Interviewer: This site on the bacterial ribosomal protein L30E mixes greasy helical surfaces with charged side chains and exposed backbone, so a binder must cover hydrophobic patches without stranding polar groups. Our binder is a nanobody, numbered sequentially rather than by an antibody scheme.

The target is: MNDRILSLLGICKRAGKLITGADTTIDSIRKSKAKLVIFANDFSKSSKKSVQTAADECNVKTLTMNRSKEEIGFALGKICGVMTTEDKGFADKLEQLIENESGGELYDKI

The starting nanobody is: EVQLVESGGGVVQPGGSLRLSCAASGFTFSTNDMYWYRQAAGIERELIASINGYGRWRYVDSVKGRFTISRDNSENTMYLQMNSLRAEDTGLYYCASFVLSHIGHRVDLQDYWGQGTLVTVSS

Designer: All structures and outcomes here are predictions from a structural model, plausible but unconfirmed by measurement. Each step is built on the best design so far and compared with it.

Interviewer: What comes of N32L/R58K, in CDR1 and CDR2?

Designer: A large predicted loss. Binder Asn32 only grazes target Ile11 and Arg14, while binder Arg58 lies against target Phe74. The variant has no reliable placement, so its contacts are unknown. Keeping the positive charge at 58 is not enough in this pair.

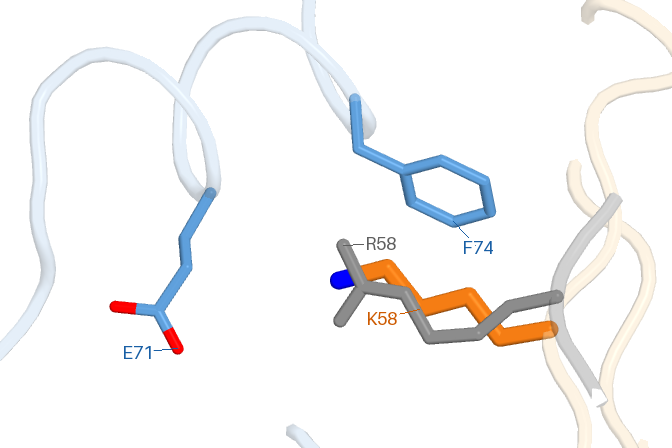
R58K near target Glu71 and Phe74, with the old side chain gray, the new one orange and target residues blue. The close-ups each come from a single predicted structure, whose polar contacts are dashed; the text counts only contacts that most of the models share.

Interviewer: And R56W/R58F, both in CDR2?

Designer: Predicted binding is much weaker. Both arginines rest on target Phe74, and binder Arg56 also hydrogen-bonds to the backbone of target Gly73. Aromatic rings might seem natural partners for phenylalanine, but no convincing complex emerges, perhaps because they lack arginine's flexibility and polar tip.

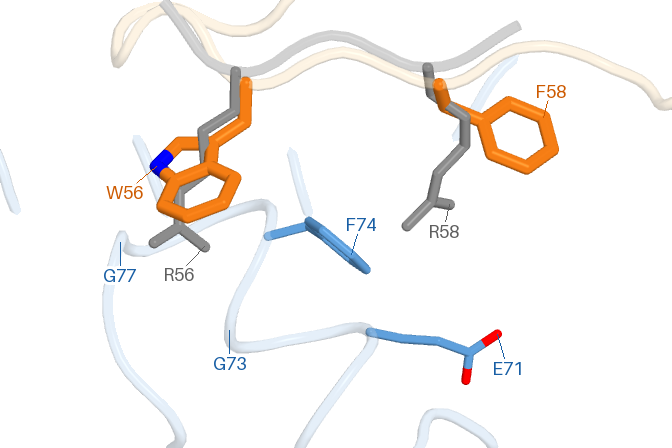
R56W/R58F beside target Glu71, Gly73, Phe74 and Gly77.

Interviewer: How about N52W/R58L, in the same loop?

Designer: It is predicted to be very damaging. Binder Asn52 hydrogen-bonds to the backbone of target Phe74, the residue that binder Arg58 covers. Tryptophan may be too large for that role, though the variant's position is too uncertain to tell.

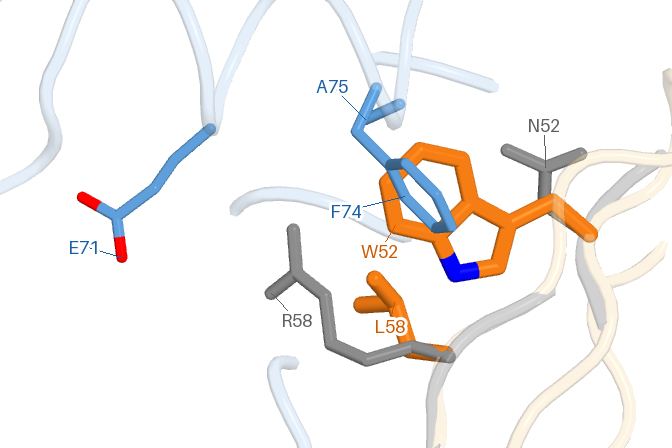
N52W/R58L laid onto the earlier design's pose, near target Glu71, Phe74 and Ala75.

Interviewer: What does Y54W/R58V do?

Designer: Predicted binding is reduced. Tyr54, also in CDR2, nestles against target Arg14, Ala75 and Leu76. A larger ring may fit poorly there, and valine may fall short of target Phe74, but there is no dependable pose to check. The start remains the best design so far.

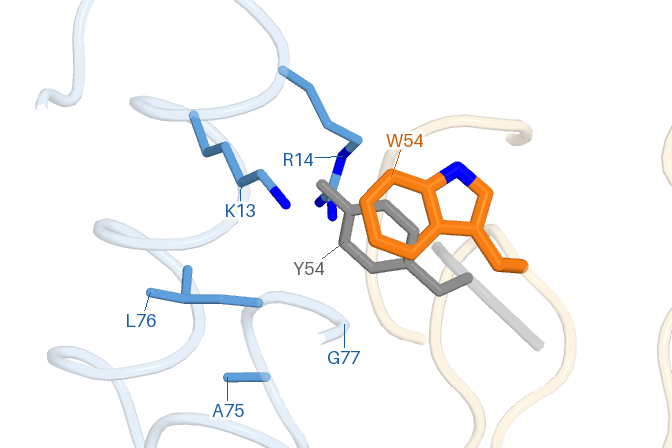
Y54W overlaid on the earlier design's pose, with target Lys13, Arg14, Ala75 and Leu76.

Interviewer: What about Y35F/F98H, in CDR1 and CDR3?

Designer: A predicted gain, and both changes are carried forward. Binder position 35 gives up its hydrogen bond to target Ser7 and leans on target Asn2. Binder His98 keeps phenylalanine's packing against target Asn2 and Arg4 and adds a hydrogen bond to that asparagine. The backbone of binder Leu109 also bonds to target Arg4. A polar ring plausibly suits this polar patch, though neither change is tested alone.

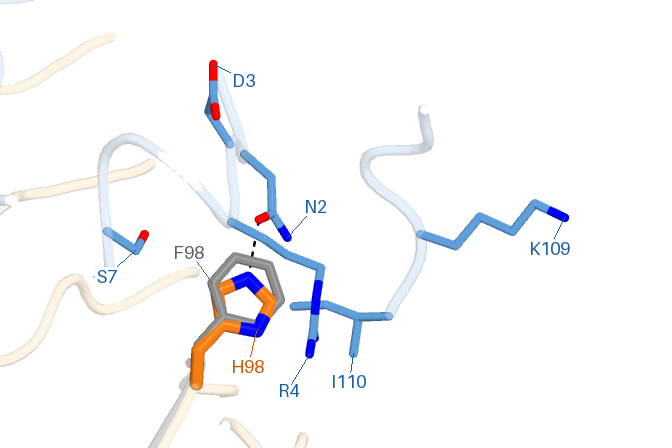
F98H among target Asn2, Asp3, Arg4 and Ser7.

Interviewer: How does S50A/R58W fare in CDR2?

Designer: Predicted binding is greatly reduced. Binder Ser50 has no lasting contact, and alanine merely brushes target Met1. Tryptophan still meets target Phe74, but binder Arg56 loses its bond to target Gly73, and binder Tyr54 and His98 lose packing on target Ala75 and Asn2, respectively. The bulky ring may shift the interface.

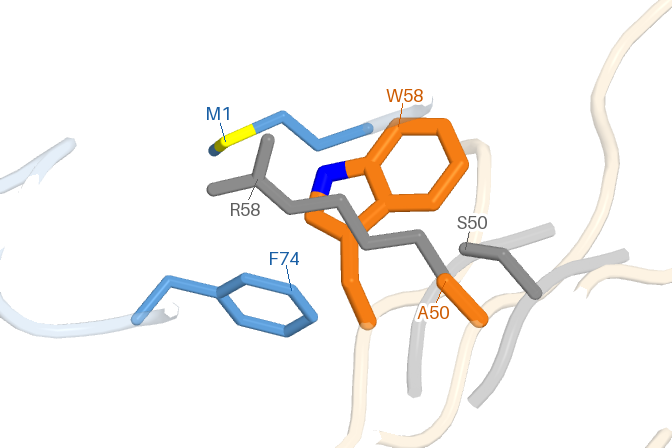
S50A/R58W with target Met1 and Phe74.

Interviewer: And T31K/D108Q, in CDR1 and CDR3?

Designer: This step brings a large predicted loss. Binder Thr31 sits against target Arg14; lysine bonds to it through its own backbone but brings a like charge nearby. Binder Asp108 forms a salt bridge with target Lys93, which glutamine hardly reaches. Either electrostatic change could contribute.

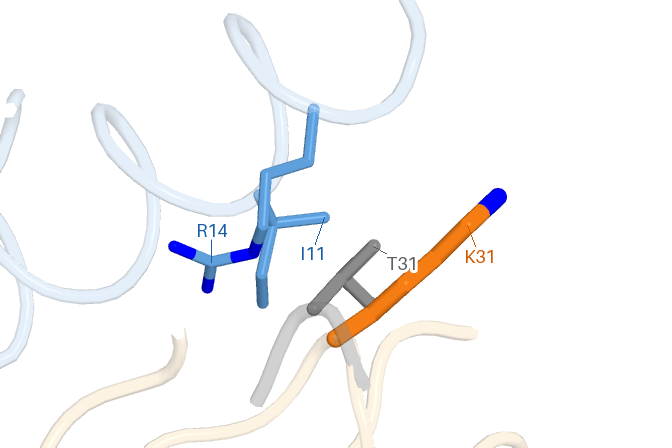
T31K beside target Ile11 and Arg14.

Interviewer: What follows from S30D/N52F, in CDR1 and CDR2?

Designer: Weaker predicted binding. Binder position 30 loses its faint touch on target Arg14. Phenylalanine at 52 contacts target Phe74 but cannot make asparagine's hydrogen bond. Binder Arg56 also loses its bond to target Gly73, and binder Asp33 its contact with target Ser7. Packing seems a poor substitute for those bonds.

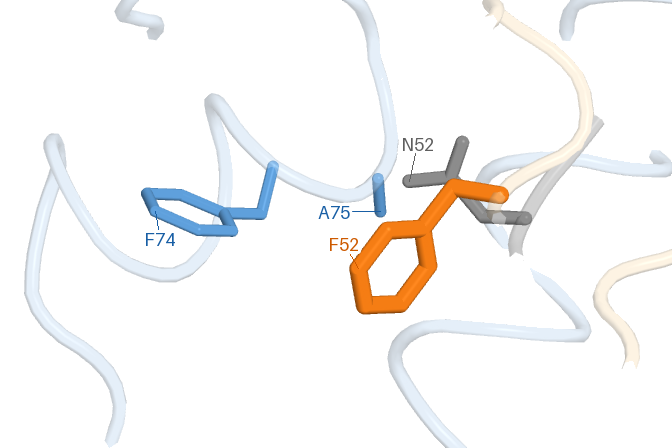
N52F next to target Phe74 and Ala75.

Interviewer: What of L100R/V107I, within CDR3?

Designer: It is predicted to be severely damaging. Binder Leu100 touches target Ile11 and Phe90, and binder Val107 meets target Gly89 and Lys93. The variant cannot be placed with confidence. Putting a charge on a hydrophobic patch is a likely cost, although isoleucine's extra bulk may matter too.

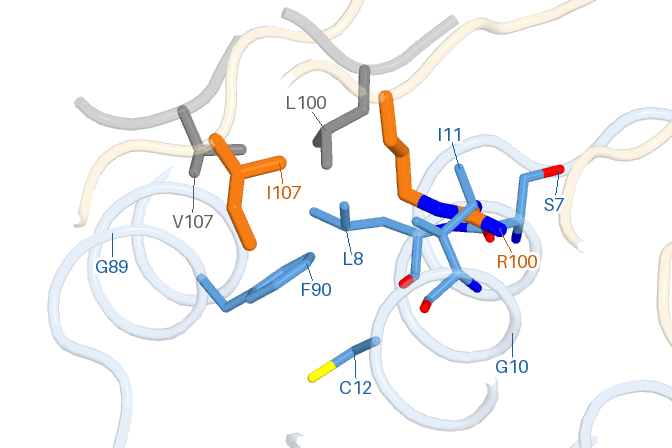
L100R/V107I laid onto the earlier design's pose, near target Leu8, Ile11, Gly89 and Phe90.

Interviewer: And T31L/L100A, in CDR1 and CDR3?

Designer: Predicted binding is improved, so both changes stay. Binder Leu31 lies along target Arg14, as threonine does, and bonds to it through its own backbone. Binder Ala100 keeps target Ile11 but lets go of Phe90. Leucine may cover the arginine's hydrocarbon stem better. The salt bridge from binder Asp108 to target Lys93 disappears, suggesting that it is dispensable.

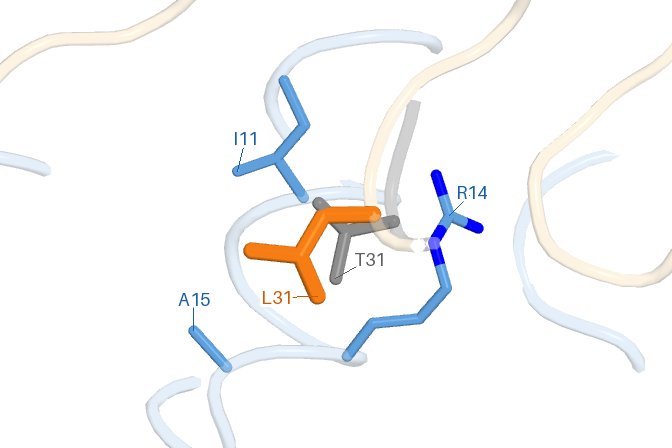
T31L with target Ile11, Arg14 and Ala15.

Interviewer: How does N52I/R58G come out in CDR2?

Designer: As a predicted loss. Isoleucine trades asparagine's hydrogen bond for packing on target Phe74 and Ala75, while glycine gives up nearly all of arginine's contact with target Phe74 and Ile110. Binder Tyr54 also loses a hydrogen bond to target Lys13 and contact with Ala75, so the whole loop may sit less well.

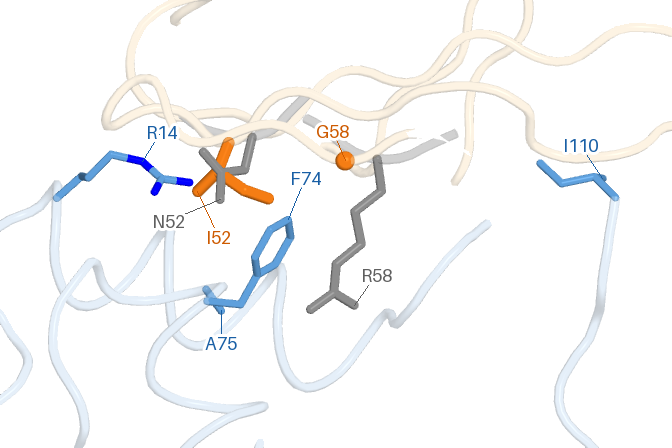
N52I/R58G near target Arg14, Phe74, Ala75 and Ile110.

Interviewer: What happens with H98Q/Q110H, in CDR3?

Designer: Predicted binding is weaker. Binder His98 fits against target Met1, Asn2, Arg4 and Ser7 and bonds to the Asn2 backbone. Glutamine hydrogen-bonds to target Asn2 and Ser7 but packs only against Arg4. Binder position 110 makes no stable contact either way. The ring's lost packing may outweigh the new bonds, including one from binder His102 to target Asp87.

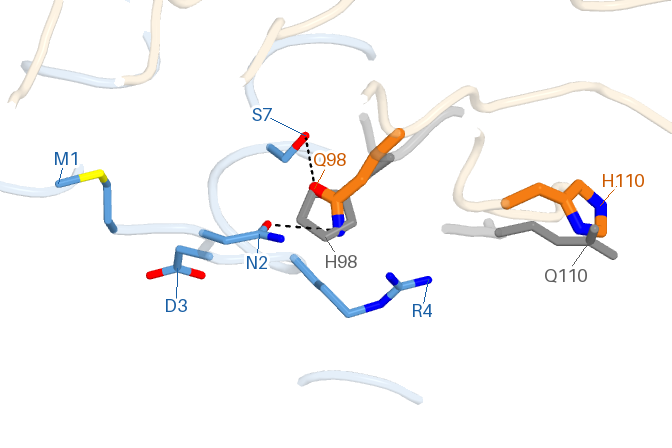
H98Q/Q110H with target Met1, Asn2, Arg4 and Ser7.

Interviewer: And S97R/H98A, in that same loop?

Designer: The predicted loss is large. Binder Ser97 scarcely touches target Met1, and arginine may not fit in its place. Alanine removes the ring that covers the target's N-terminal stretch. With no trustworthy pose, both explanations are tentative.

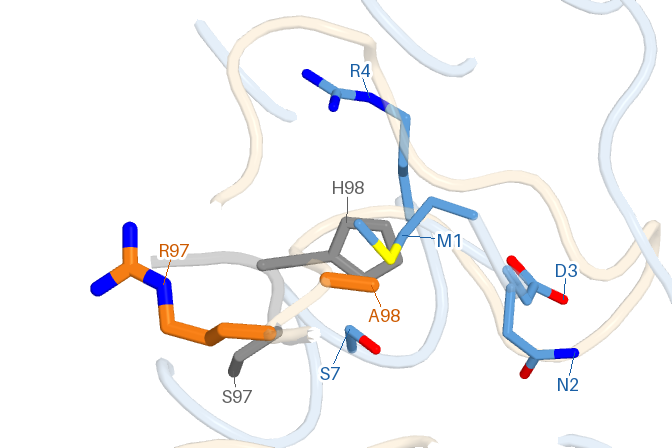
S97R/H98A overlaid on the earlier design's pose, near target Met1, Asn2, Arg4 and Ser7.

Interviewer: What about N52I/A100L, in CDR2 and CDR3?

Designer: The pair is predicted to be damaging. Leucine regains target Phe90, but isoleucine again forfeits the bond to the target's Phe74 backbone, and binder Tyr54 again loses target Lys13 and Ala75. Binder Arg56 gains bonds to the backbone of target Phe74 and Ala75, yet approaches target Arg14, which may repel it.

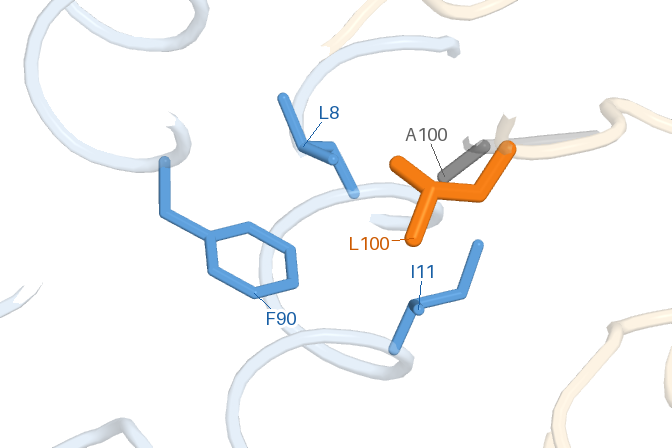
A100L among target Leu8, Ile11 and Phe90.

Interviewer: How does F35Y/H102Y do, in CDR1 and CDR3?

Designer: It is predicted to be advantageous and becomes the best design so far. Binder Tyr102 keeps histidine's contact with target Phe90 and adds a hydrogen bond to Asp87. Binder Tyr35 retains target Asn2 but not Met1, and binder Leu31 now reaches target Ile11. Tyrosine at 102 appears to serve an aromatic and an acidic neighbor at once, though the gain belongs to the pair.

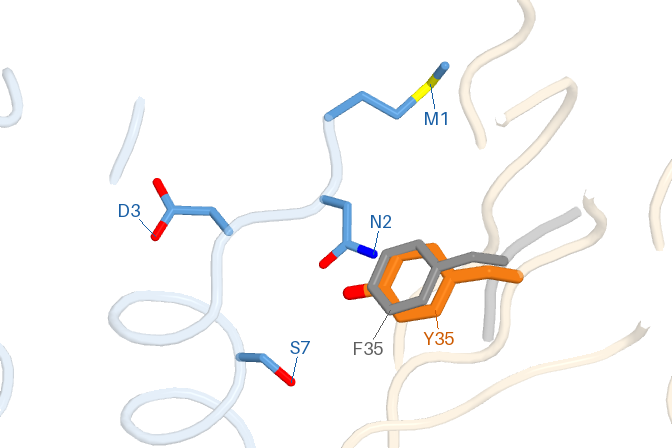
F35Y near target Met1, Asn2, Asp3 and Ser7.

Interviewer: And D33Y/Y35Q, both in CDR1?

Designer: Predicted binding is far weaker. Binder Asp33 touches target Ser7 and forms a salt bridge with Arg14; tyrosine instead lies on target Phe74 and Ala75. Binder Gln35 swaps ring packing for a bond to the backbone of target Asn2. Binder Leu31 loses target Ile11 and Ala15, and its backbone bond to target Arg14 passes to binder Ser30. The salt bridge may help hold this loop in register.

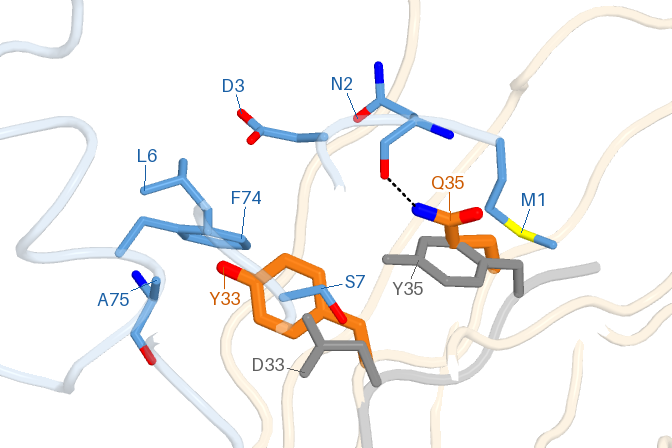
D33Y/Y35Q with target Asn2, Ser7, Phe74 and Ala75.

Interviewer: What does Y35Q/W57M give, in CDR1 and CDR2?

Designer: A predicted loss. Glutamine only skims target Asn2, where tyrosine packs, and binder position 57 stays marginal to target Phe74 with either residue. The missing ring at 35 may be the cost. The previous step shares Y35Q and loses more, which hints that D33Y does harm of its own.

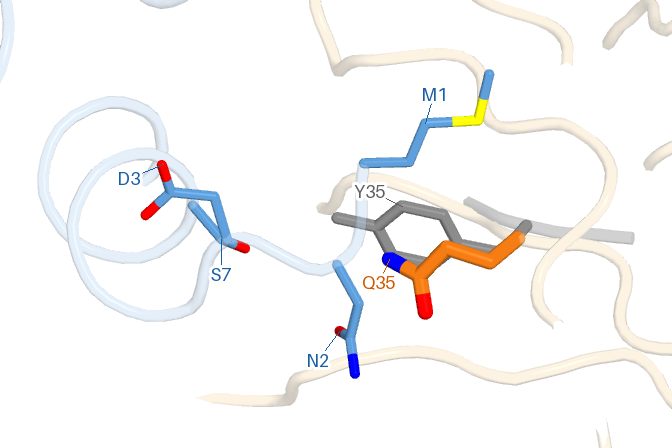
Y35Q beside target Met1, Asn2, Asp3 and Ser7.

Interviewer: Which design comes out best overall?

Designer: The one carrying T31L/F98H/L100A/H102Y, with position 35 back at tyrosine. Its predicted binding is much stronger than the start's, and its interface is modelled with confidence.

Its sequence is: EVQLVESGGGVVQPGGSLRLSCAASGFTFSLNDMYWYRQAAGIERELIASINGYGRWRYVDSVKGRFTISRDNSENTMYLQMNSLRAEDTGLYYCASHVASYIGHRVDLQDYWGQGTLVTVSS

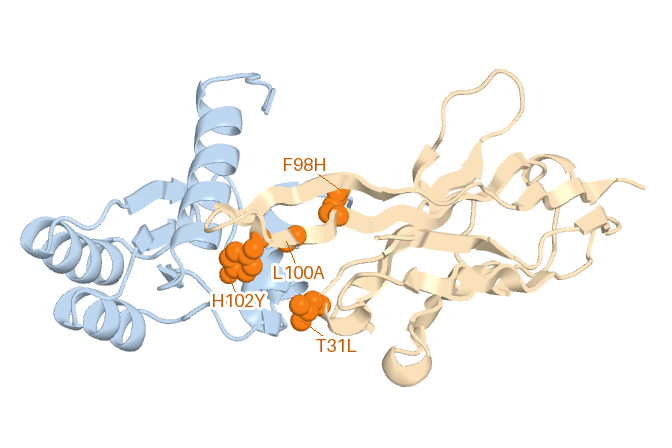
The whole final complex, with the target pale blue, the binder pale orange and side chains that differ from the start as orange spheres.

Interviewer: So what does this target want from a binder?

Designer: The changes come in pairs, so preferences at single positions are inferences. Around target Arg14, the predictions favor an acid at binder position 33, leucine at 31 and tyrosine at 54. Around target Phe74, they favor binder Asn52 and Arg56 bonding to the backbone, with Arg58 alongside. At the target's N-terminal end they favor rings, binder Tyr35 and His98, supported by framework Tyr37 and Leu47, while binder Leu109 and Asp111 hold target Arg4. Across target Ile11 and Phe90, they favor small nonpolar residues at binder positions 100 and 107, and a tyrosine at 102 that also reaches target Asp87.

They weigh against positive charge at binder positions 31 and 100, hydrophobic replacements for Asn52, replacing the acid at 33 or the arginines at 56 and 58, and removing the rings at 35 and 98. Broadly, the predictions favor side chains that add a hydrogen bond while keeping their packing over those that trade one for the other.